# Mutating a nanobody against a HIT family protein

The target was a HIT family protein from a Nitrospirota bacterium.

Target sequence: MNDTIRKFGYPDSTVKEFTNWIILLRPHQLTLGSLVLVCKEPATAFSAVSTEAFAELRQVTTQVERGLQGAFRYDKINYLMLMMVDPHVHFHVVPRYGQERTFEGQKFYDYAWPGPPDFSRGNQTTEETNRAILAHLKAFY

Starting nanobody, numbered sequentially: EVQLVESGGGLVQTGDSLRLSCAASGSIVSEAVMAWFRQAPGKQRELVARVSPEGSTGYADFAKVRFTISRDTAKQTVYLQMSSLRPEDTAVYYCAVLYGPDTYWGQGTQVTVSS

In silico complex, binder last:
């Protein structure tokens, strides 16, 4: 378990755990259902990830996409590998919406649509709302 | 419009089995996850089991061994087979249809397990 995984709130934020990857709920909800997909390996460069972890990505991304589509019916999905602050291999997974979504009475927006995600602007959520988002997501994984 | 009709609840004894049914109607049901939740007095509503349109199932830890969810796609009906019932299973059981961010709830059916 690398430090990037712990920083994103493992184990409490876990949506689903795979052999080589973990899907975590992103604490700052850029858009409704924003996730972090983290490699469990200590690799700090994408090309240094093992063959086994690369092979598993097919299954992992299929399940990410099916689960988010079922849970929130996004219009597009973005995977962003930045690694500017947190050094281990990970993606910000950002479902994208052309129109607002309502979840448990709160409206969620994609403020940057149709442009790239804006990491400085997202939806304000409480810990309670994040727990509800996580619980909802788990029903689709 | 989604409509849910639950049945099968009742009073049973410890160790008994019970089967809950939920018939769903509405155009979105074939694409939705169907699920059972329960709520005991003074507690929050909690997931018991869910089944995807494709038939993939998931269970809460307390339900994994004793409960089975199944889905009849032709009738758009979800079932919860409960075995080896215990007093702590006493709750109102709710059928749910989960479609995107929206959740549709049934009225609930009471299950009471006497010791």
């Amino acid at each position: 378990m690398n430090d990037t995984i712990r920083k994103f709130g493992y184990p409490d934020s876990t949506v689903k755990e795979f052999t080589n990857w973990i899907i975590l709920l992103r604490p700052h909800q850029l858009t409704l259902g924003s996730l972090v997909l983290v490699c469990k390996e200590p690799a700090t460069a994408f090309s240094a990830v093992s063959t086994e972890a690369f092979a598993e990505l097919r299954q992992v991304t299929t399940q990410v996409e099916r689960g988010l589509q079922g849970a929130f019916r996004y219009d597009k999905i973005n995977y962003l590998m930045l690694m500017m602050v947190d050094p281990h291999v990970h993606f910000h997974v950002v479902p994208r919406y052309g129109q607002e979504r309502t979840f448990e009475g709160q409206k969620f927006y994609d403020y940057a649509w149709p442009g790239p995600p804006d990491f400085s602007r997202g939806n304000q959520t409480t810990e309670e709302t994040n727990r509800a988002i996580l619980a909802h997501l788990k029903a689709f994984y | 419009e989604v409509q849910l009709v639950e049945s099968g609840g009742g009073l049973v004894q410890t160790g008994d089995s019970l089967r809950l049914s939920c018939a769903a109607s509405g155009s979105i049901v074939s694409e939705a996850v169907m699920a059972w939740f329960r709520q005991a007095p003074g507690k929050q509503r909690e997931l018991v089991a869910r089944v995807s349109p494709e038939g993939s199932t998931g269970y809460a830890d307390f339900a994994k061994v004793r409960f089975t969810i199944s889905r009849d796609t032709a009738k758009q009906t979800v079932y919860l087979q409960m075995s080896s019932l215990r007093p702590e299973d006493t709750a109102v059981y709710y059928c749910a249809v989960l479609y995107g961010p929206d959740t549709y709830w049934g009225q609930g059916t009471q299950v009471t397990v006497s010791s």

The structures and binding effects described here may be plausible, but they were computed, not measured.

## CDR3 and the contacts around target Phe140

The first step, V33L/P101D, changed the binder's Val33 in CDR1, which rested against target Phe140, and Pro101 in CDR3, which lay against target Phe72. With the starting design as the parent (the best design so far), the predicted binding outcome was a loss. The variant could not be placed reliably, so its contacts were unknown. A charge beside a phenyl ring may have been costly, or the larger leucine may have fitted poorly.

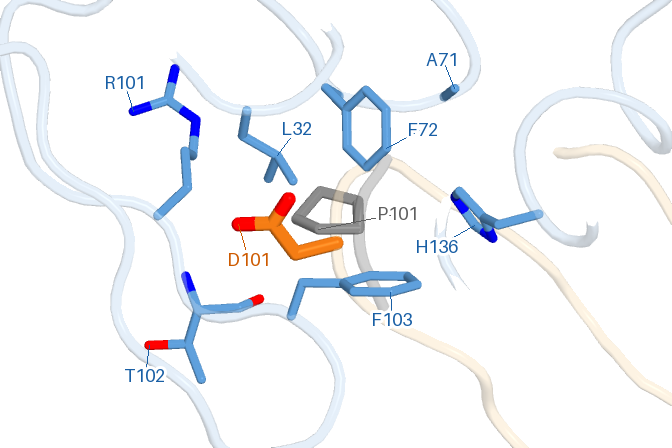
P101D, overlaid on the parent's pose near target Phe72 and Phe103, with the old side chain gray, the new one orange and target residues blue. In every panel, a dashed line is a polar contact in that particular model; the discussion ignores those that don't recur across predictions.

P101L/T103I replaced the same proline along with binder Thr103, which grazed target His136. The substitutions reduced predicted affinity and left the binding geometry uncertain. Leucine is nonpolar but, like aspartate, lacks the ring that restrains proline's backbone, so both variants may have lost a useful loop shape.

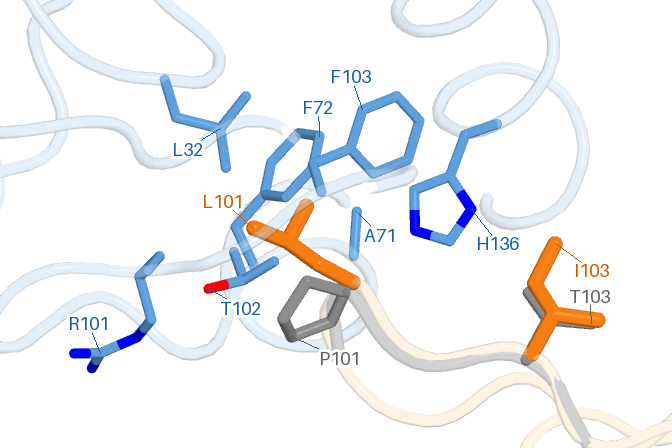
P101L/T103I, overlaid on the parent's pose near target Phe72 and His136.

V33L/R50I paired the CDR1 leucine with a mutation in CDR2, where binder Arg50 lay against target Ala139 and hydrogen-bonded to the backbone of target Ala139 and Tyr141. The mutations compromised modelled affinity, and no dependable pose emerged. An isoleucine side chain cannot make those hydrogen bonds, a likely cost, although Leu33 could also have contributed.

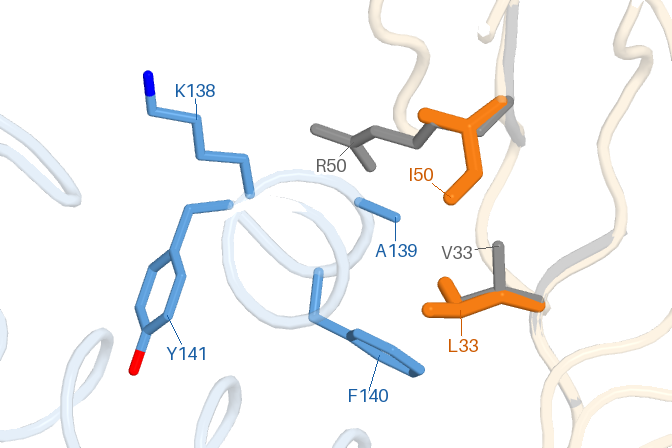
V33L/R50I, overlaid on the parent's pose near target Ala139, Phe140 and Tyr141.

Y99F/G100S altered two CDR3 neighbours. Binder Tyr99 leaned on target Arg73, while the backbone of binder Gly100 hydrogen-bonded to target His136 and to the backbone of target Gly70. Against the parent, the computed outcome was a loss, with no trustworthy contacts to inspect. Glycine adopts backbone angles that are difficult for other residues, so serine may have distorted the bonding segment. The missing tyrosine hydroxyl was another possible cause.

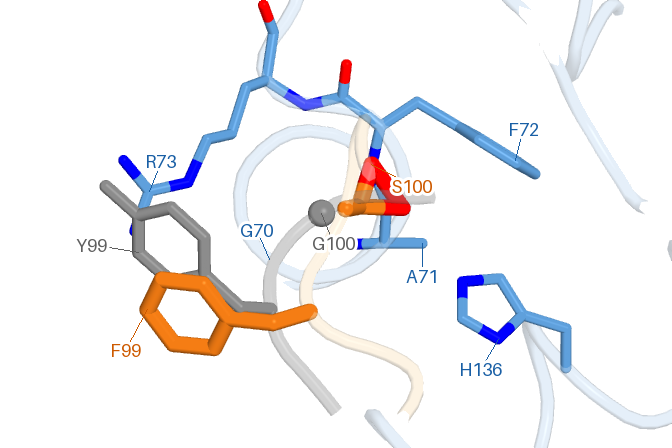
Y99F/G100S with target Gly70, Arg73 and His136.

R50M/G100W changed both the binder arginine that bonded to the target's C-terminal backbone and the glycine that bonded to target Gly70 and His136. The substitutions lowered expected affinity, and the complex was poorly defined. Methionine is long and flexible but has none of arginine's side-chain donors, and tryptophan may have been too bulky where the two backbones met.

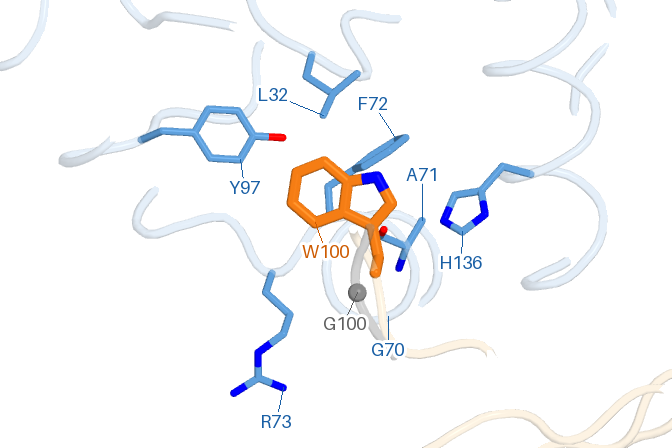
G100W, overlaid on the parent's pose near target Gly70, Phe72 and His136.

R50I/L98W again removed the arginine, this time with binder Leu98, which shared target Phe140 with Val33. The pair was predicted to compromise affinity. No clear pose was available to show why, but an indole may have crowded a spot suited to leucine, on top of the loss of arginine's donors.

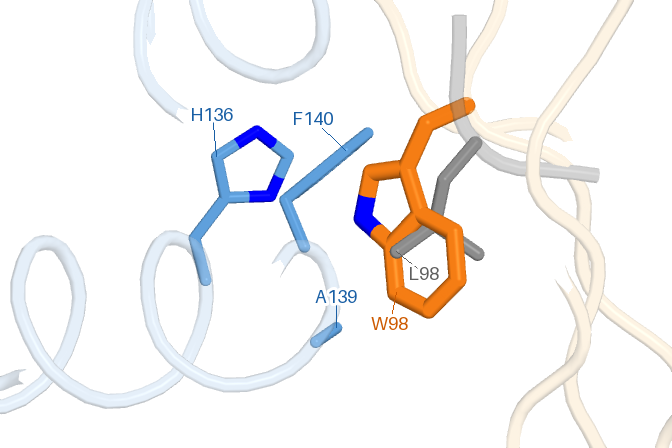
L98W, overlaid on the parent's pose near target His136, Ala139 and Phe140.

## The CDR2 margin

S52T/S56D changed two binder serines, neither in consistent contact with the target. Relative to the parent, the predicted outcome was a gain, and both mutations were carried forward in a new parent. Neither Thr52 nor Asp56 made a lasting contact, so their contacts did not explain the result. An effect on CDR2 shape or overall charge was conceivable, but the step could not assign it to either mutation.

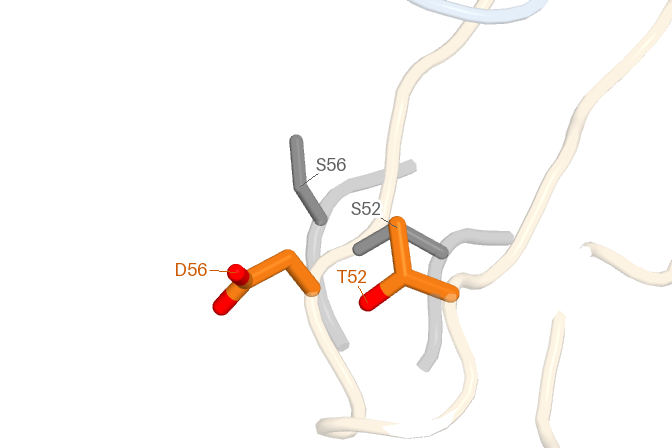
S52T/S56D, with no target residue near enough to be drawn.

## Along CDR3 and the neighbouring loops

L98I/D102E changed binder Leu98, against target Phe140, and binder Asp102, which only brushed target Thr102. The substitutions sharply reduced predicted affinity relative to the new parent, and no reliable pose was found. Both swaps conserved chemistry, which suggested a problem of shape: isoleucine branches closer to the backbone than leucine, and glutamate holds its charge farther out than aspartate.

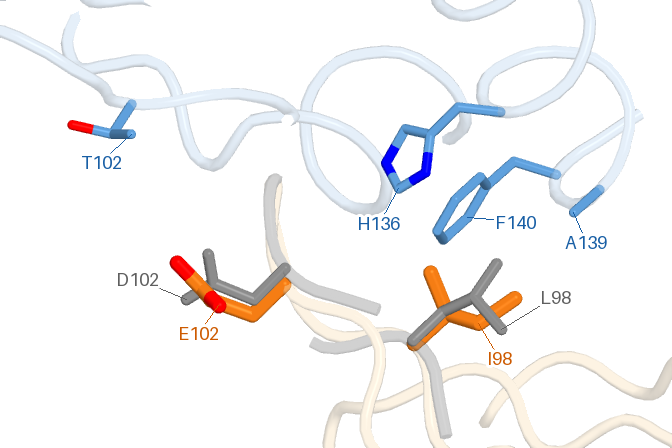
L98I/D102E with target Thr102, His136 and Phe140.

Y99F/G100N returned to binder Tyr99, beside target Arg73, and Gly100, whose backbone in this parent bonded to target His136. The mutations severely compromised computed affinity and left the contacts unresolved. Asparagine tolerates some glycine-like backbone angles, so room for a side chain may also have mattered. However, Y99F accompanied both this mutation and the earlier serine, and could have contributed each time.

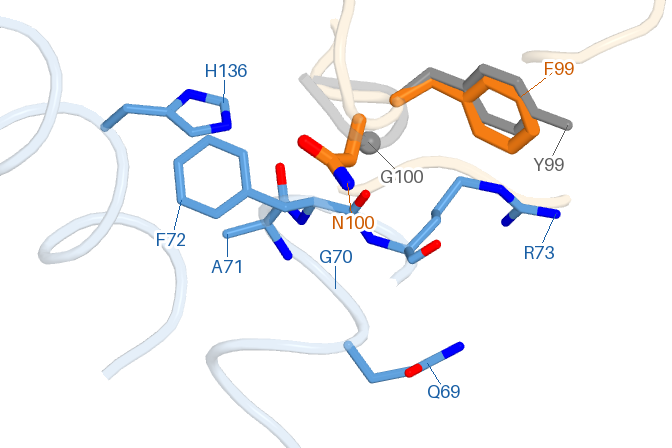
Y99F/G100N, overlaid on the parent's pose near target Gly70, Arg73 and His136.

V33I/T52S enlarged the binder valine on target Phe140 and returned Thr52, which had no stable contact, to serine. The modelled outcome against the parent was a loss, without a well-defined complex. Like leucine, isoleucine adds a carbon where valine may already have filled the space. Alternatively, the reversion may have undone part of the CDR2 gain.

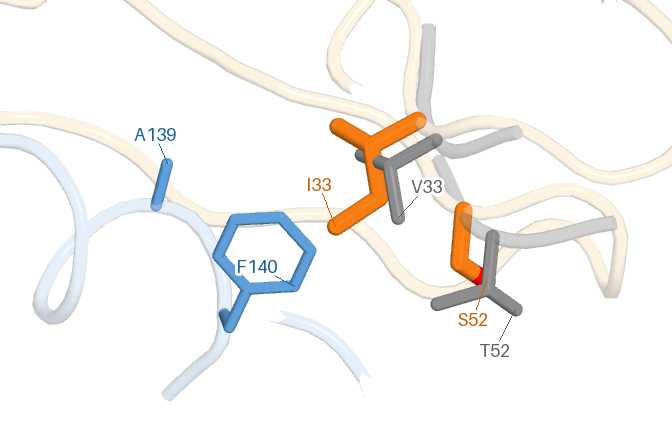
V33I/T52S with target Ala139 and Phe140.

G100S/D102V replaced the binder glycine bonded to target His136 and the aspartate that skimmed target Thr102. The substitutions greatly reduced expected affinity, and the binder's placement was uncertain. Tyr99 was intact this time, which strengthened the suspicion that position 100 needed glycine, although the valine's effect could not be separated.

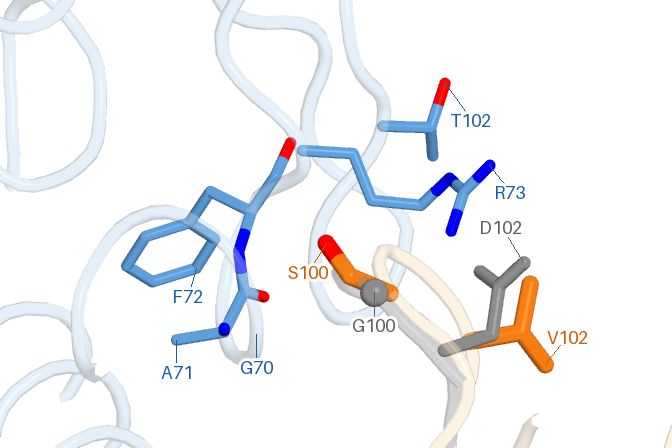
G100S/D102V, overlaid on the parent's pose near target Gly70 and Thr102.

L98I/Y99M altered the binder side chains lying against target Phe140 and Arg73, respectively. The mutations heavily compromised predicted affinity and gave no convincing pose. An aromatic ring offers arginine a flat face that methionine cannot reproduce, and isoleucine may again have been the wrong shape at position 98.

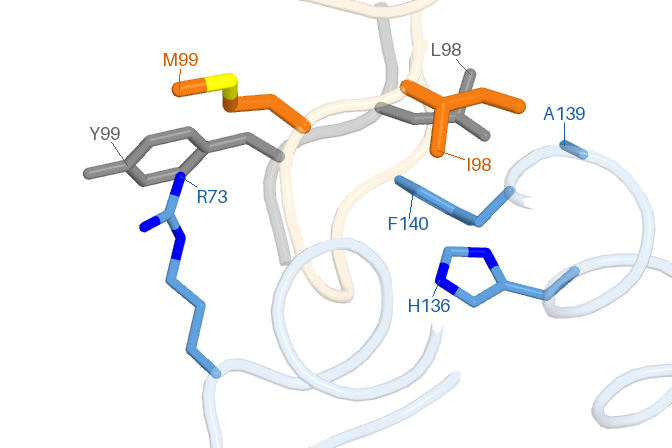
L98I/Y99M with target Arg73 and Phe140.

R50F/T103K changed binder Arg50, which in this parent touched target Ala139 and bonded to its backbone, and binder Thr103, at the fringe of target His136. Compared with the parent, the computed outcome was a large loss. The new contacts could not be established, but phenylalanine offers bulk without hydrogen-bond donors, the same likely shortcoming as isoleucine and methionine. Lysine's added charge may also have mattered.

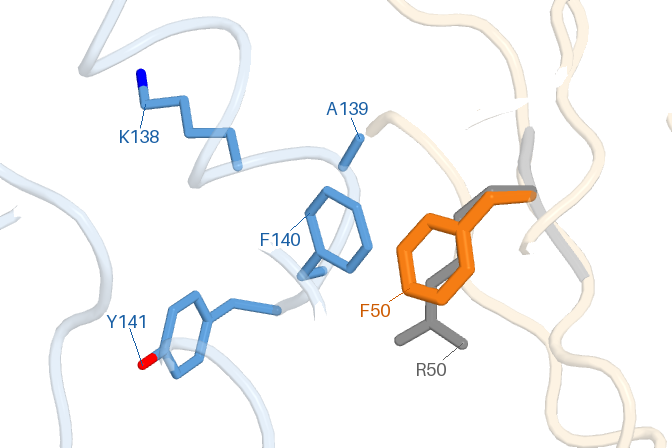
R50F, overlaid on the parent's pose near target Ala139 and Tyr141.

R50L/P101A removed that arginine together with binder Pro101, which in this parent nestled against target Phe72 and Phe103. The substitutions strongly reduced modelled affinity, with no settled binding geometry. Leucine could not replace the hydrogen bond, and alanine probably offered less loop restraint and less surface for the two rings.

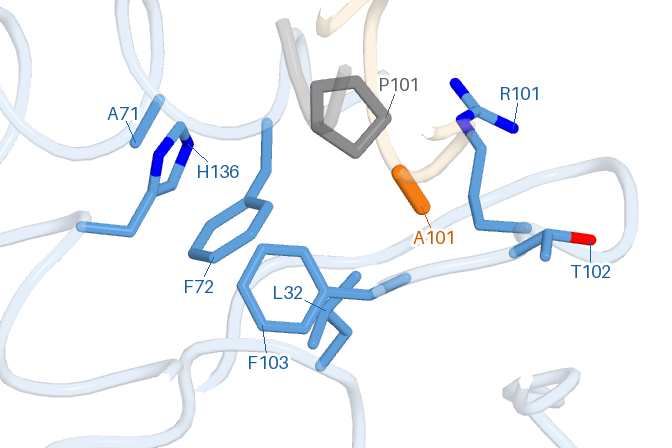
P101A with target Phe72 and Phe103.

L98I/Y99E again changed the binder leucine on target Phe140, and put an acid in place of the tyrosine on target Arg73. The mutations were predicted to compromise affinity severely. Glutamate might have paired with the arginine, but no credible pose supported a salt bridge. Exposed charge pairs often yield little, and the ring may have been worth more. Still, every variant containing L98I suffered a large predicted loss, so glutamate could not be singled out.

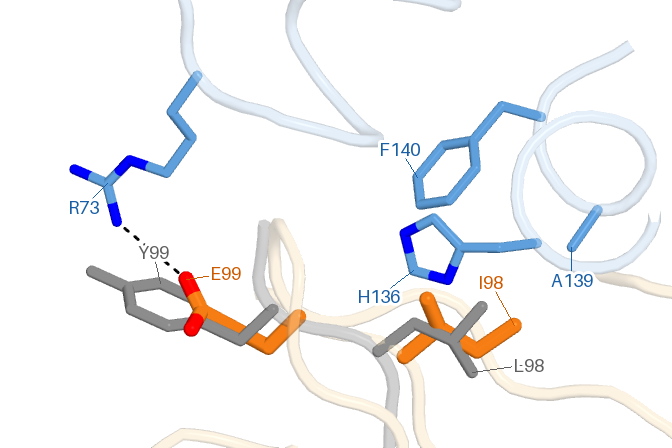
L98I/Y99E with target Arg73 and Phe140.

## The C-terminal side of CDR3

D102T/T103S changed binder Asp102 and Thr103, which made only glancing contact with target Thr102 and His136, respectively. With the parent as the comparison, the predicted outcome was a large gain, and both mutations were kept.

The binder's new Thr102 had no persistent contact, and its Ser103 only grazed target Glu104. The added contacts appeared in the framework: binder Phe37 settled against target Ala135, and binder Gln44 lay against target Arg131 and hydrogen-bonded to it. Removing a negative charge near target Glu104 and trimming the adjacent side chain may have let the framework approach the target's helix. Charge removal did not guarantee a gain, since D102V had also removed it, albeit alongside G100S. Neither of the new mutations was tested alone.

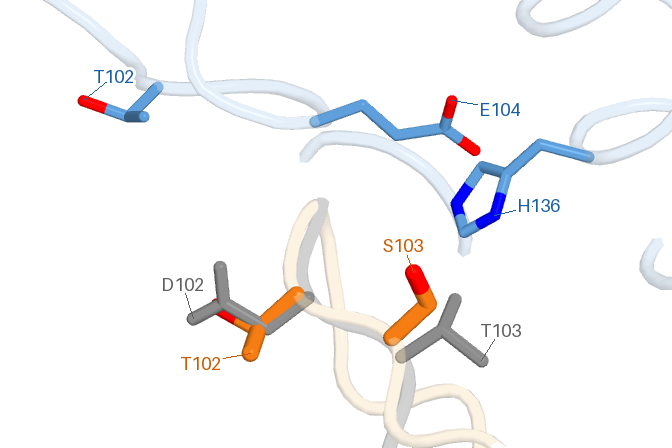
D102T/T103S with target Thr102, Glu104 and His136.

## The whole interface

The best design carried S52T/S56D/D102T/T103S. It was predicted to bind far better than the start, and its interface was modelled with confidence.

Final sequence: EVQLVESGGGLVQTGDSLRLSCAASGSIVSEAVMAWFRQAPGKQRELVARVTPEGDTGYADFAKVRFTISRDTAKQTVYLQMSSLRPEDTAVYYCAVLYGPTSYWGQGTQVTVSS

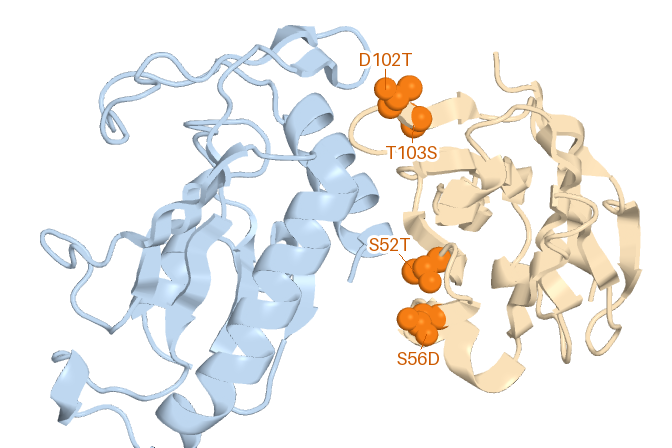
The final complex, with the target pale blue, the binder pale orange and the side chains that differ from the start as orange spheres.

The predictions favored closely fitting nonpolar side chains on the target's aromatic residues: binder Val33 and Leu98 on target Phe140, Leu98 also on target His136, and Pro101 on target Phe72. They favored tyrosine at binder position 99 against target Arg73, glycine at 100 for a backbone hydrogen bond to target His136, and arginine at 50 to bond with the backbone of target Ala139 and Tyr141.

The framework extended this surface. Besides the contacts of binder Phe37 and Gln44, binder Arg45 formed a salt bridge with target Glu104, and binder Leu47 rested on target Lys138 and Ala139.

Because mutations came in pairs, the preference at each position was an inference. On that evidence, the predictions argued against enlarging binder Val33, reshaping Leu98, stripping Arg50 of its donors, or replacing Tyr99, Gly100 or Pro101. They favored preserving that core and adjusting its margins, with threonine and aspartate at binder positions 52 and 56, and small, uncharged polar side chains at 102 and 103.